The starting design is an antibody Fv set against a largely helical face of an ACT domain-containing protein from Digenea.

Target: MRRVVIQCRKDEDIPILMEIINSFNALLIRPDTPERFDMIHVEISEESETTLTDFRTELEDRIPDIAVKIF

Starting design: VH: QVQLVQSGAEVKKPGASVKVSCKASGYTFTLGQMNWMRQAPGQGLEWMGWIFGTRGRTTYADKFQGRVTFTLDTSISTAYMELSRLRSDDTAVYYCARNAIYNWILVVAYWGQGTLVTVSS VL: DVVMTQSPLSLPVTLGQPASISCRSSQSVVRNAGKTVLHWYLQKPGQSPQLLIYLVSNRASGVPDRFSGSGSGTDFTLKISRVEAEDVGVYYCMQYLNGRGTFGQGTKLEIK

Residues are numbered sequentially along each chain. Heavy-chain Ile101, Trp104 and Leu106 cover the target helix from Ile14 to Asn22, while heavy-chain Phe52 lies against target Glu19, Ile20, Ser23, Phe24 and Glu58. The light chain reaches target Asn22, Ala26 and Leu27. All structures and outcomes here are computed predictions about the interface, not measurements.

Step 1. In which direction does heavy-chain R57H shift predicted affinity?

Prediction: Downward; affinity likely drops below the starting design's. Arg57 rests on target Phe24 and forms a salt bridge with Glu47. The histidine variant cannot be placed reliably, but a shorter, mostly uncharged side chain would probably lose that pairing.

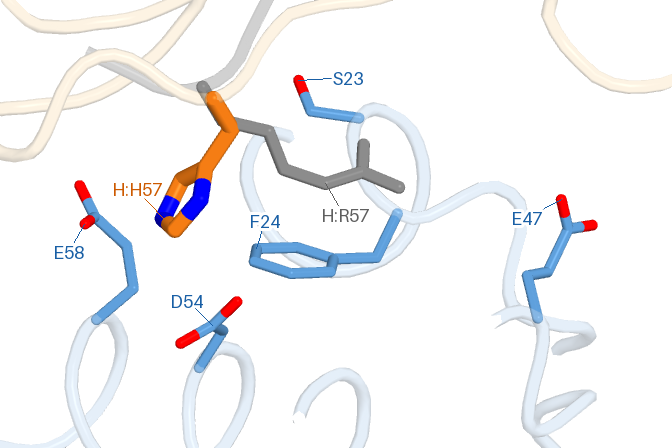
Heavy-chain R57H, with the old side chain gray, the new one orange, and target residues including Phe24 and Glu47 blue. Throughout, dashed lines are the polar contacts of just the one model drawn; the text follows the consensus of the predictions, so the two can differ.

Step 2. Is it correct to expect light-chain R31K to outperform the starting design?

Prediction: No; performance is on par, and arginine stays. Lysine keeps the positive charge and the hydrogen bond to target Asn22. It loses the bond to the Ala26 backbone, which alone seems to count for little.

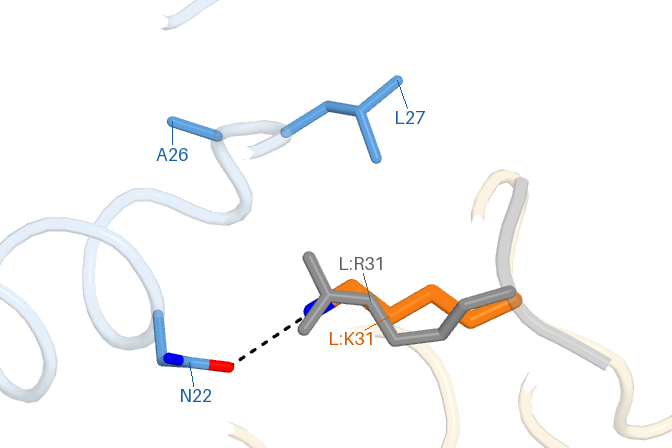
Light-chain R31K beside target Asn22, Ala26 and Leu27.

Step 3. Does heavy-chain G32H help, hurt or make no difference?

Prediction: It hurts. Gly32 only grazes target Glu19, and the variant's pose is uncertain. There may be no room for a ring, or the loop may need glycine's flexibility; the contacts do not say.

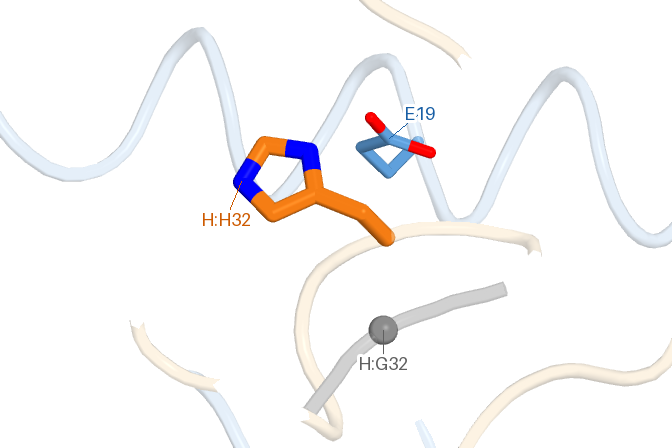
Heavy-chain G32H near target Glu19.

Step 4. Does heavy-chain Q33K give better predicted affinity than the starting design has?

Prediction: No, poorer affinity. Gln33 makes a backbone hydrogen bond to target Glu19. Lysine might seem suited to an acidic neighbour, but the variant has no dependable pose, leaving the loss unexplained.

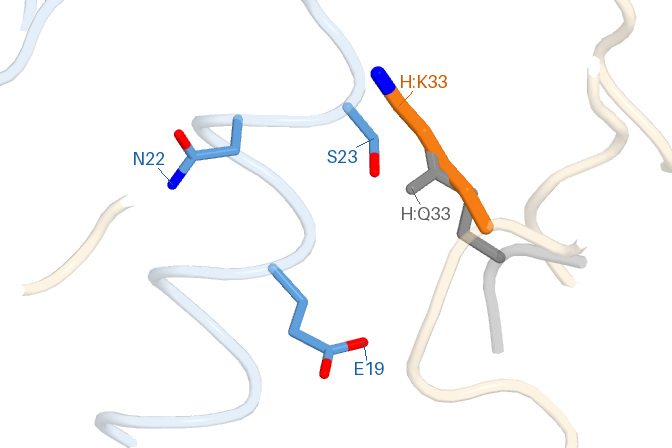
Heavy-chain Q33K with target Glu19, Asn22 and Ser23.

Step 5. Is light-chain R31Y predicted to make a poorer binder than the starting design?

Prediction: No, a far better one, and it becomes the best design so far. Tyrosine gives up arginine's hydrogen bond to target Asn22, but bonds to the backbone of both Ala26 and Leu28 and packs against Leu27. A ring tipped with a hydroxyl appears to suit this mix of nonpolar surface and exposed backbone. The gain comes even though heavy-chain Thr54 loses its bonds to target Glu58.

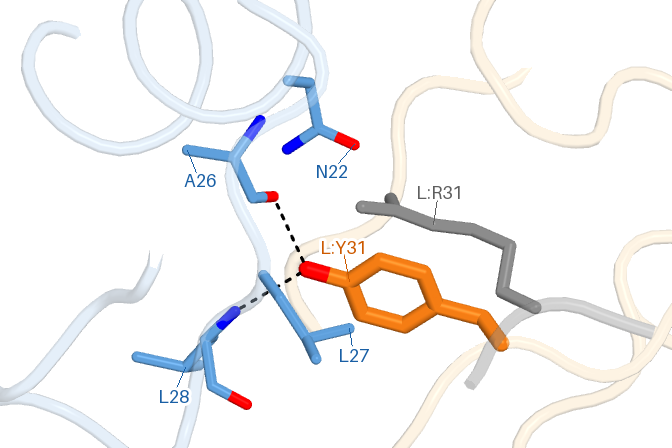
Light-chain R31Y among target Asn22, Ala26, Leu27 and Leu28.

Step 6. Which way does light-chain N32E move predicted affinity?

Prediction: Sharply downward from the best design so far. Both side chains merely brush target Leu27 and Leu28. Heavy-chain Thr54 regains a bond to target Glu58, but light-chain Tyr31 loses its bond to Leu28, so the added charge or length may unsettle the neighbouring tyrosine.

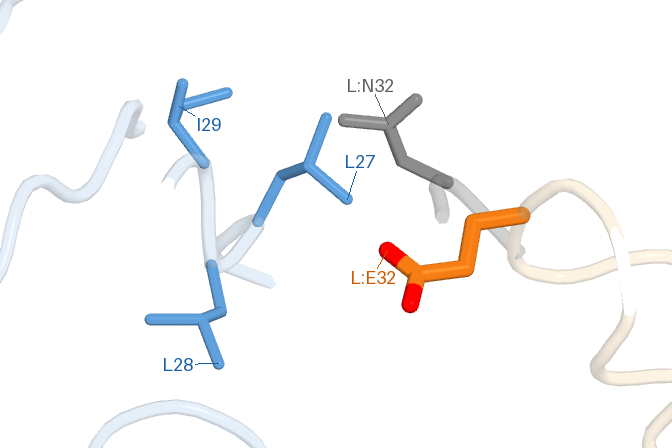
Light-chain N32E alongside target Leu27, Leu28 and Ile29.

Step 7. Should we expect heavy-chain F52R to outperform the best design so far?

Prediction: No; it underperforms badly. Phe52 nestles against target Glu19, Ile20, Ser23 and Glu58. No trustworthy pose emerges with arginine, whose flexible, charged side chain probably cannot replace the ring's packing, despite the nearby acids.

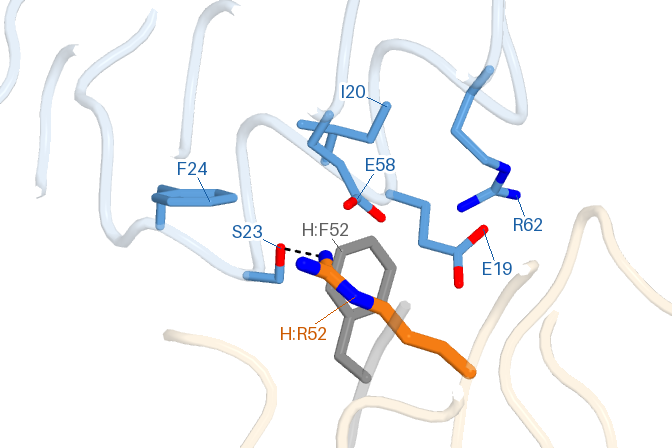
Heavy-chain F52R facing target Glu19, Ile20, Ser23, Phe24 and Glu58.

Step 8. How does heavy-chain I101L rate: helpful, harmful or neutral?

Prediction: Helpful, and it is carried forward. In the best design so far, Ile101 packs only against target Pro15; leucine also reaches Met18 and Glu19. Moving the branch farther from the backbone seems to fit this helix better. Heavy-chain Leu31 also gains packing against target Ile16, and heavy-chain Gly32 a backbone bond to Glu19.

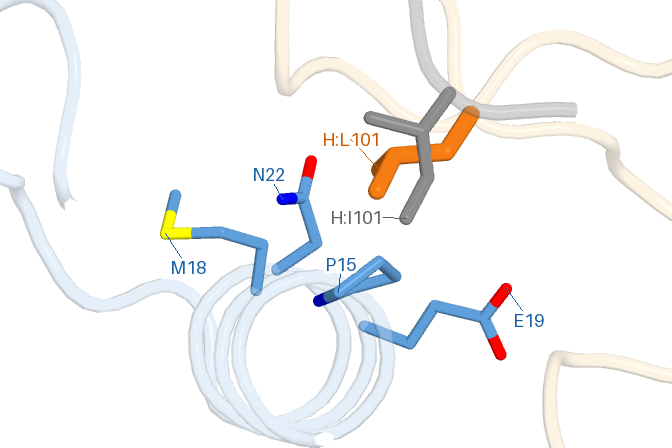
Heavy-chain I101L against target Pro15, Met18 and Glu19.

Step 9. Does heavy-chain L31V/Q33N give better predicted affinity than the best design so far?

Prediction: Yes, better affinity, and both mutations are kept. Valine retains leucine's contact with target Arg62 but not Ile16, while asparagine loses glutamine's hydrogen bond to Ser23 and only skims Glu19. The benefit may lie in a shifted pose: heavy-chain Phe52 trades target Glu19 and Ile20 for Phe24, and heavy-chain Arg57 gains packing on Asp54 and a salt bridge to Glu58. Neither mutation can be credited alone.

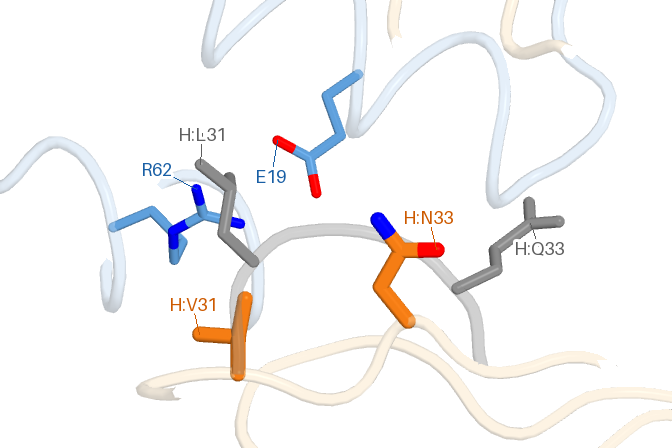
Heavy-chain L31V/Q33N near target Glu19 and Arg62, with the old binder laid onto the new pose.

Step 10. Is heavy-chain T54S predicted to make a poorer binder than the best design so far?

Prediction: Yes, a poorer binder. Serine keeps both of threonine's hydrogen bonds to target Glu58 and adds one to Asp61, so the contacts do not explain the drop. Threonine's methyl group may help steady the loop.

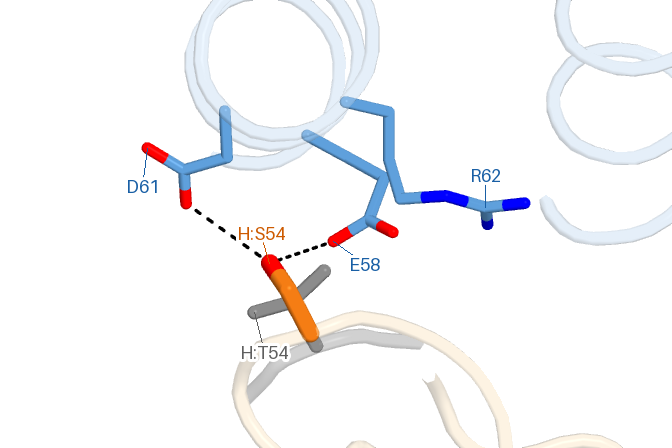
Heavy-chain T54S beside target Glu58, Asp61 and Arg62.

Step 11. In which direction does heavy-chain L101D/light-chain Y31W shift predicted affinity?

Prediction: Steeply downward. The variant's placement is unreliable. Aspartate would bring a charge to where leucine meets nonpolar target Pro15 and Met18, and tryptophan lacks tyrosine's hydroxyl for bonding to the target backbone at Ala26 and Leu28. Either or both could be responsible.

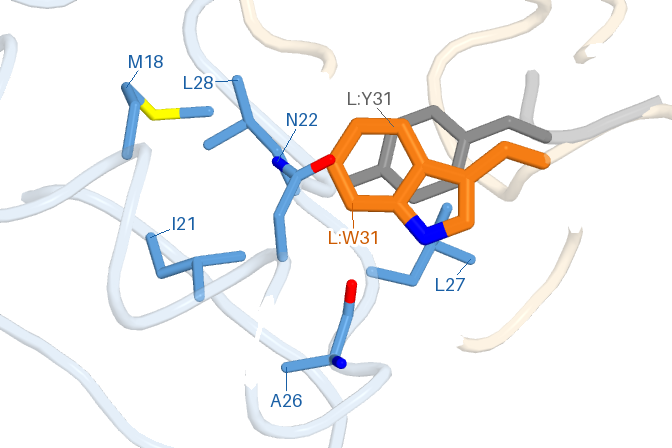
Light-chain Y31W near target Ala26, Leu27 and Leu28, with the variant laid onto the earlier design's pose.

Step 12. Is it correct to expect heavy-chain F52L/light-chain N98D to outperform the best design so far?

Prediction: No; it falls far short. Leucine still contacts target Ser23 and Phe24, and aspartate keeps the backbone bond to Asn25. However, heavy-chain Arg57 loses target Asp54 and Glu58, and light-chain Tyr31 loses its bond to Leu28. These indirect losses may matter, though the two mutations' effects cannot be separated.

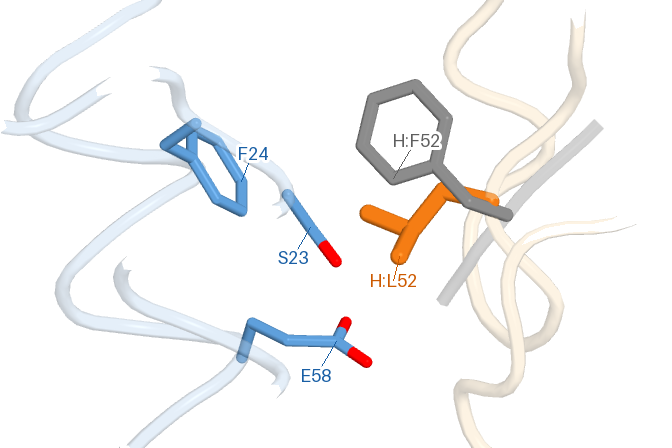
Heavy-chain F52L with target Ser23, Phe24 and Glu58.

Step 13. Does light-chain Y31I help, hurt or make no difference?

Prediction: It hurts greatly. Tyrosine engages target Ala26, Leu27 and Leu28, whereas isoleucine holds no lasting contact, probably because its side chain is shorter and cannot hydrogen-bond. Heavy-chain Arg57 also loses its salt bridge to target Glu58.

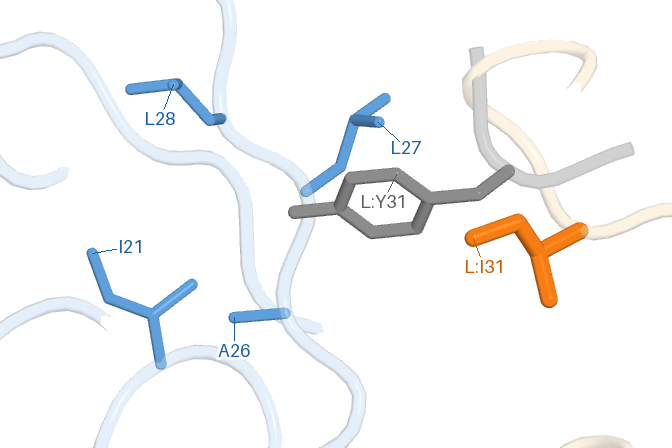
Light-chain Y31I near target Ile21, Ala26, Leu27 and Leu28.

Step 14. Does heavy-chain F52E give better predicted affinity than the best design so far?

Prediction: No, much poorer affinity. Glutamate adds a hydrogen bond to target Ser23 but loses the ring's contact with Phe24, and heavy-chain Arg57 parts from target Asp54 and Glu58. A polar bond seems a poor trade for aromatic packing, especially when it brings negative charge near an acidic patch.

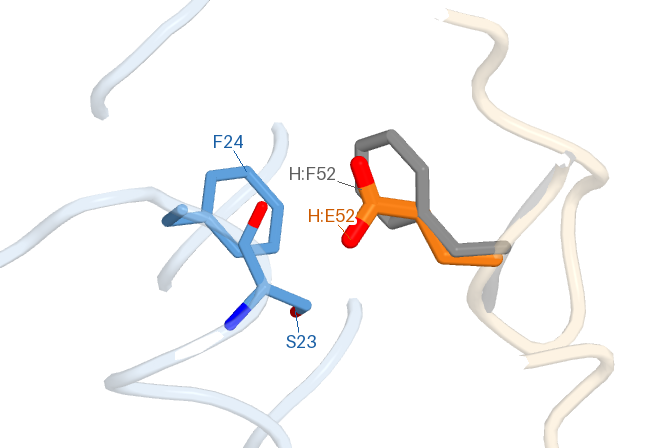
Heavy-chain F52E beside target Ser23 and Phe24.

Step 15. Is heavy-chain T54L/L106V predicted to make a poorer binder than the best design so far?

Prediction: Yes, a far poorer binder. Leu54 keeps the backbone bond to target Glu58 but swaps threonine's side-chain bond for packing against Asp61 and Arg62. Val106 still touches target Glu19 and Asn22 but loses the backbone bond to Asn22. A nonpolar group among charges, the lost bonds, or both may account for it.

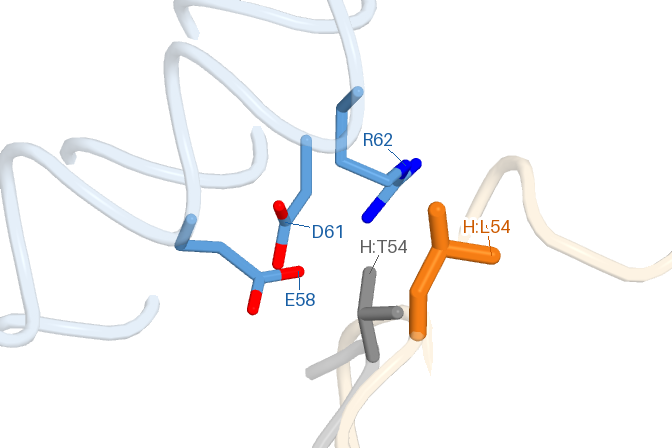
Heavy-chain T54L among target Glu58, Asp61 and Arg62.

The best design overall carries heavy-chain L31V/Q33N/I101L and light-chain R31Y, and is predicted to bind far better than the start.

Final design: VH: QVQLVQSGAEVKKPGASVKVSCKASGYTFTVGNMNWMRQAPGQGLEWMGWIFGTRGRTTYADKFQGRVTFTLDTSISTAYMELSRLRSDDTAVYYCARNALYNWILVVAYWGQGTLVTVSS VL: DVVMTQSPLSLPVTLGQPASISCRSSQSVVYNAGKTVLHWYLQKPGQSPQLLIYLVSNRASGVPDRFSGSGSGTDFTLKISRVEAEDVGVYYCMQYLNGRGTFGQGTKLEIK

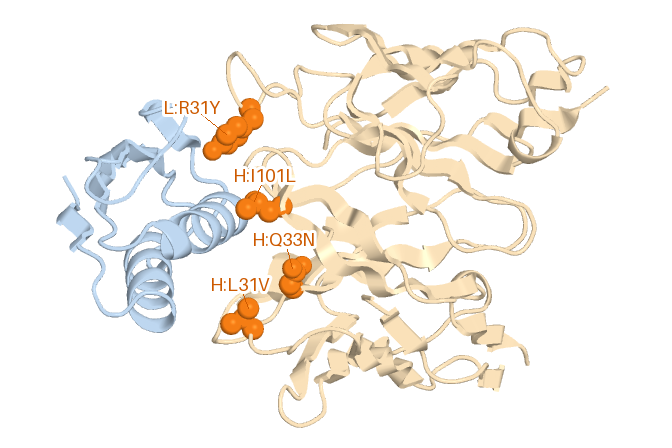
The final complex, with the target pale blue, the binder pale orange, and side chains that differ from the start as orange spheres.

For this target, the predictions favor tyrosine at light-chain 31, where it lies on target Leu27 and bonds to the backbone on either side. Along the helix bearing target Pro15, Met18 and Asn22, they favor the nonpolar heavy-chain Leu101, supported by Trp104 and Leu106. Heavy-chain 52 does best as phenylalanine against target Ser23 and Phe24. Near the target's acidic Asp54, Glu58 and Asp61, heavy-chain Thr54 supplies hydrogen bonds, and Arg55 and Arg57 supply salt bridges. The shorter heavy-chain Val31 and Asn33 are favored as a pair.

The predictions argue against either charge at heavy-chain 52, histidine at heavy-chain 32 or 57, lysine at heavy-chain 33, serine at heavy-chain 54, isoleucine at light-chain 31 and glutamate at light-chain 32.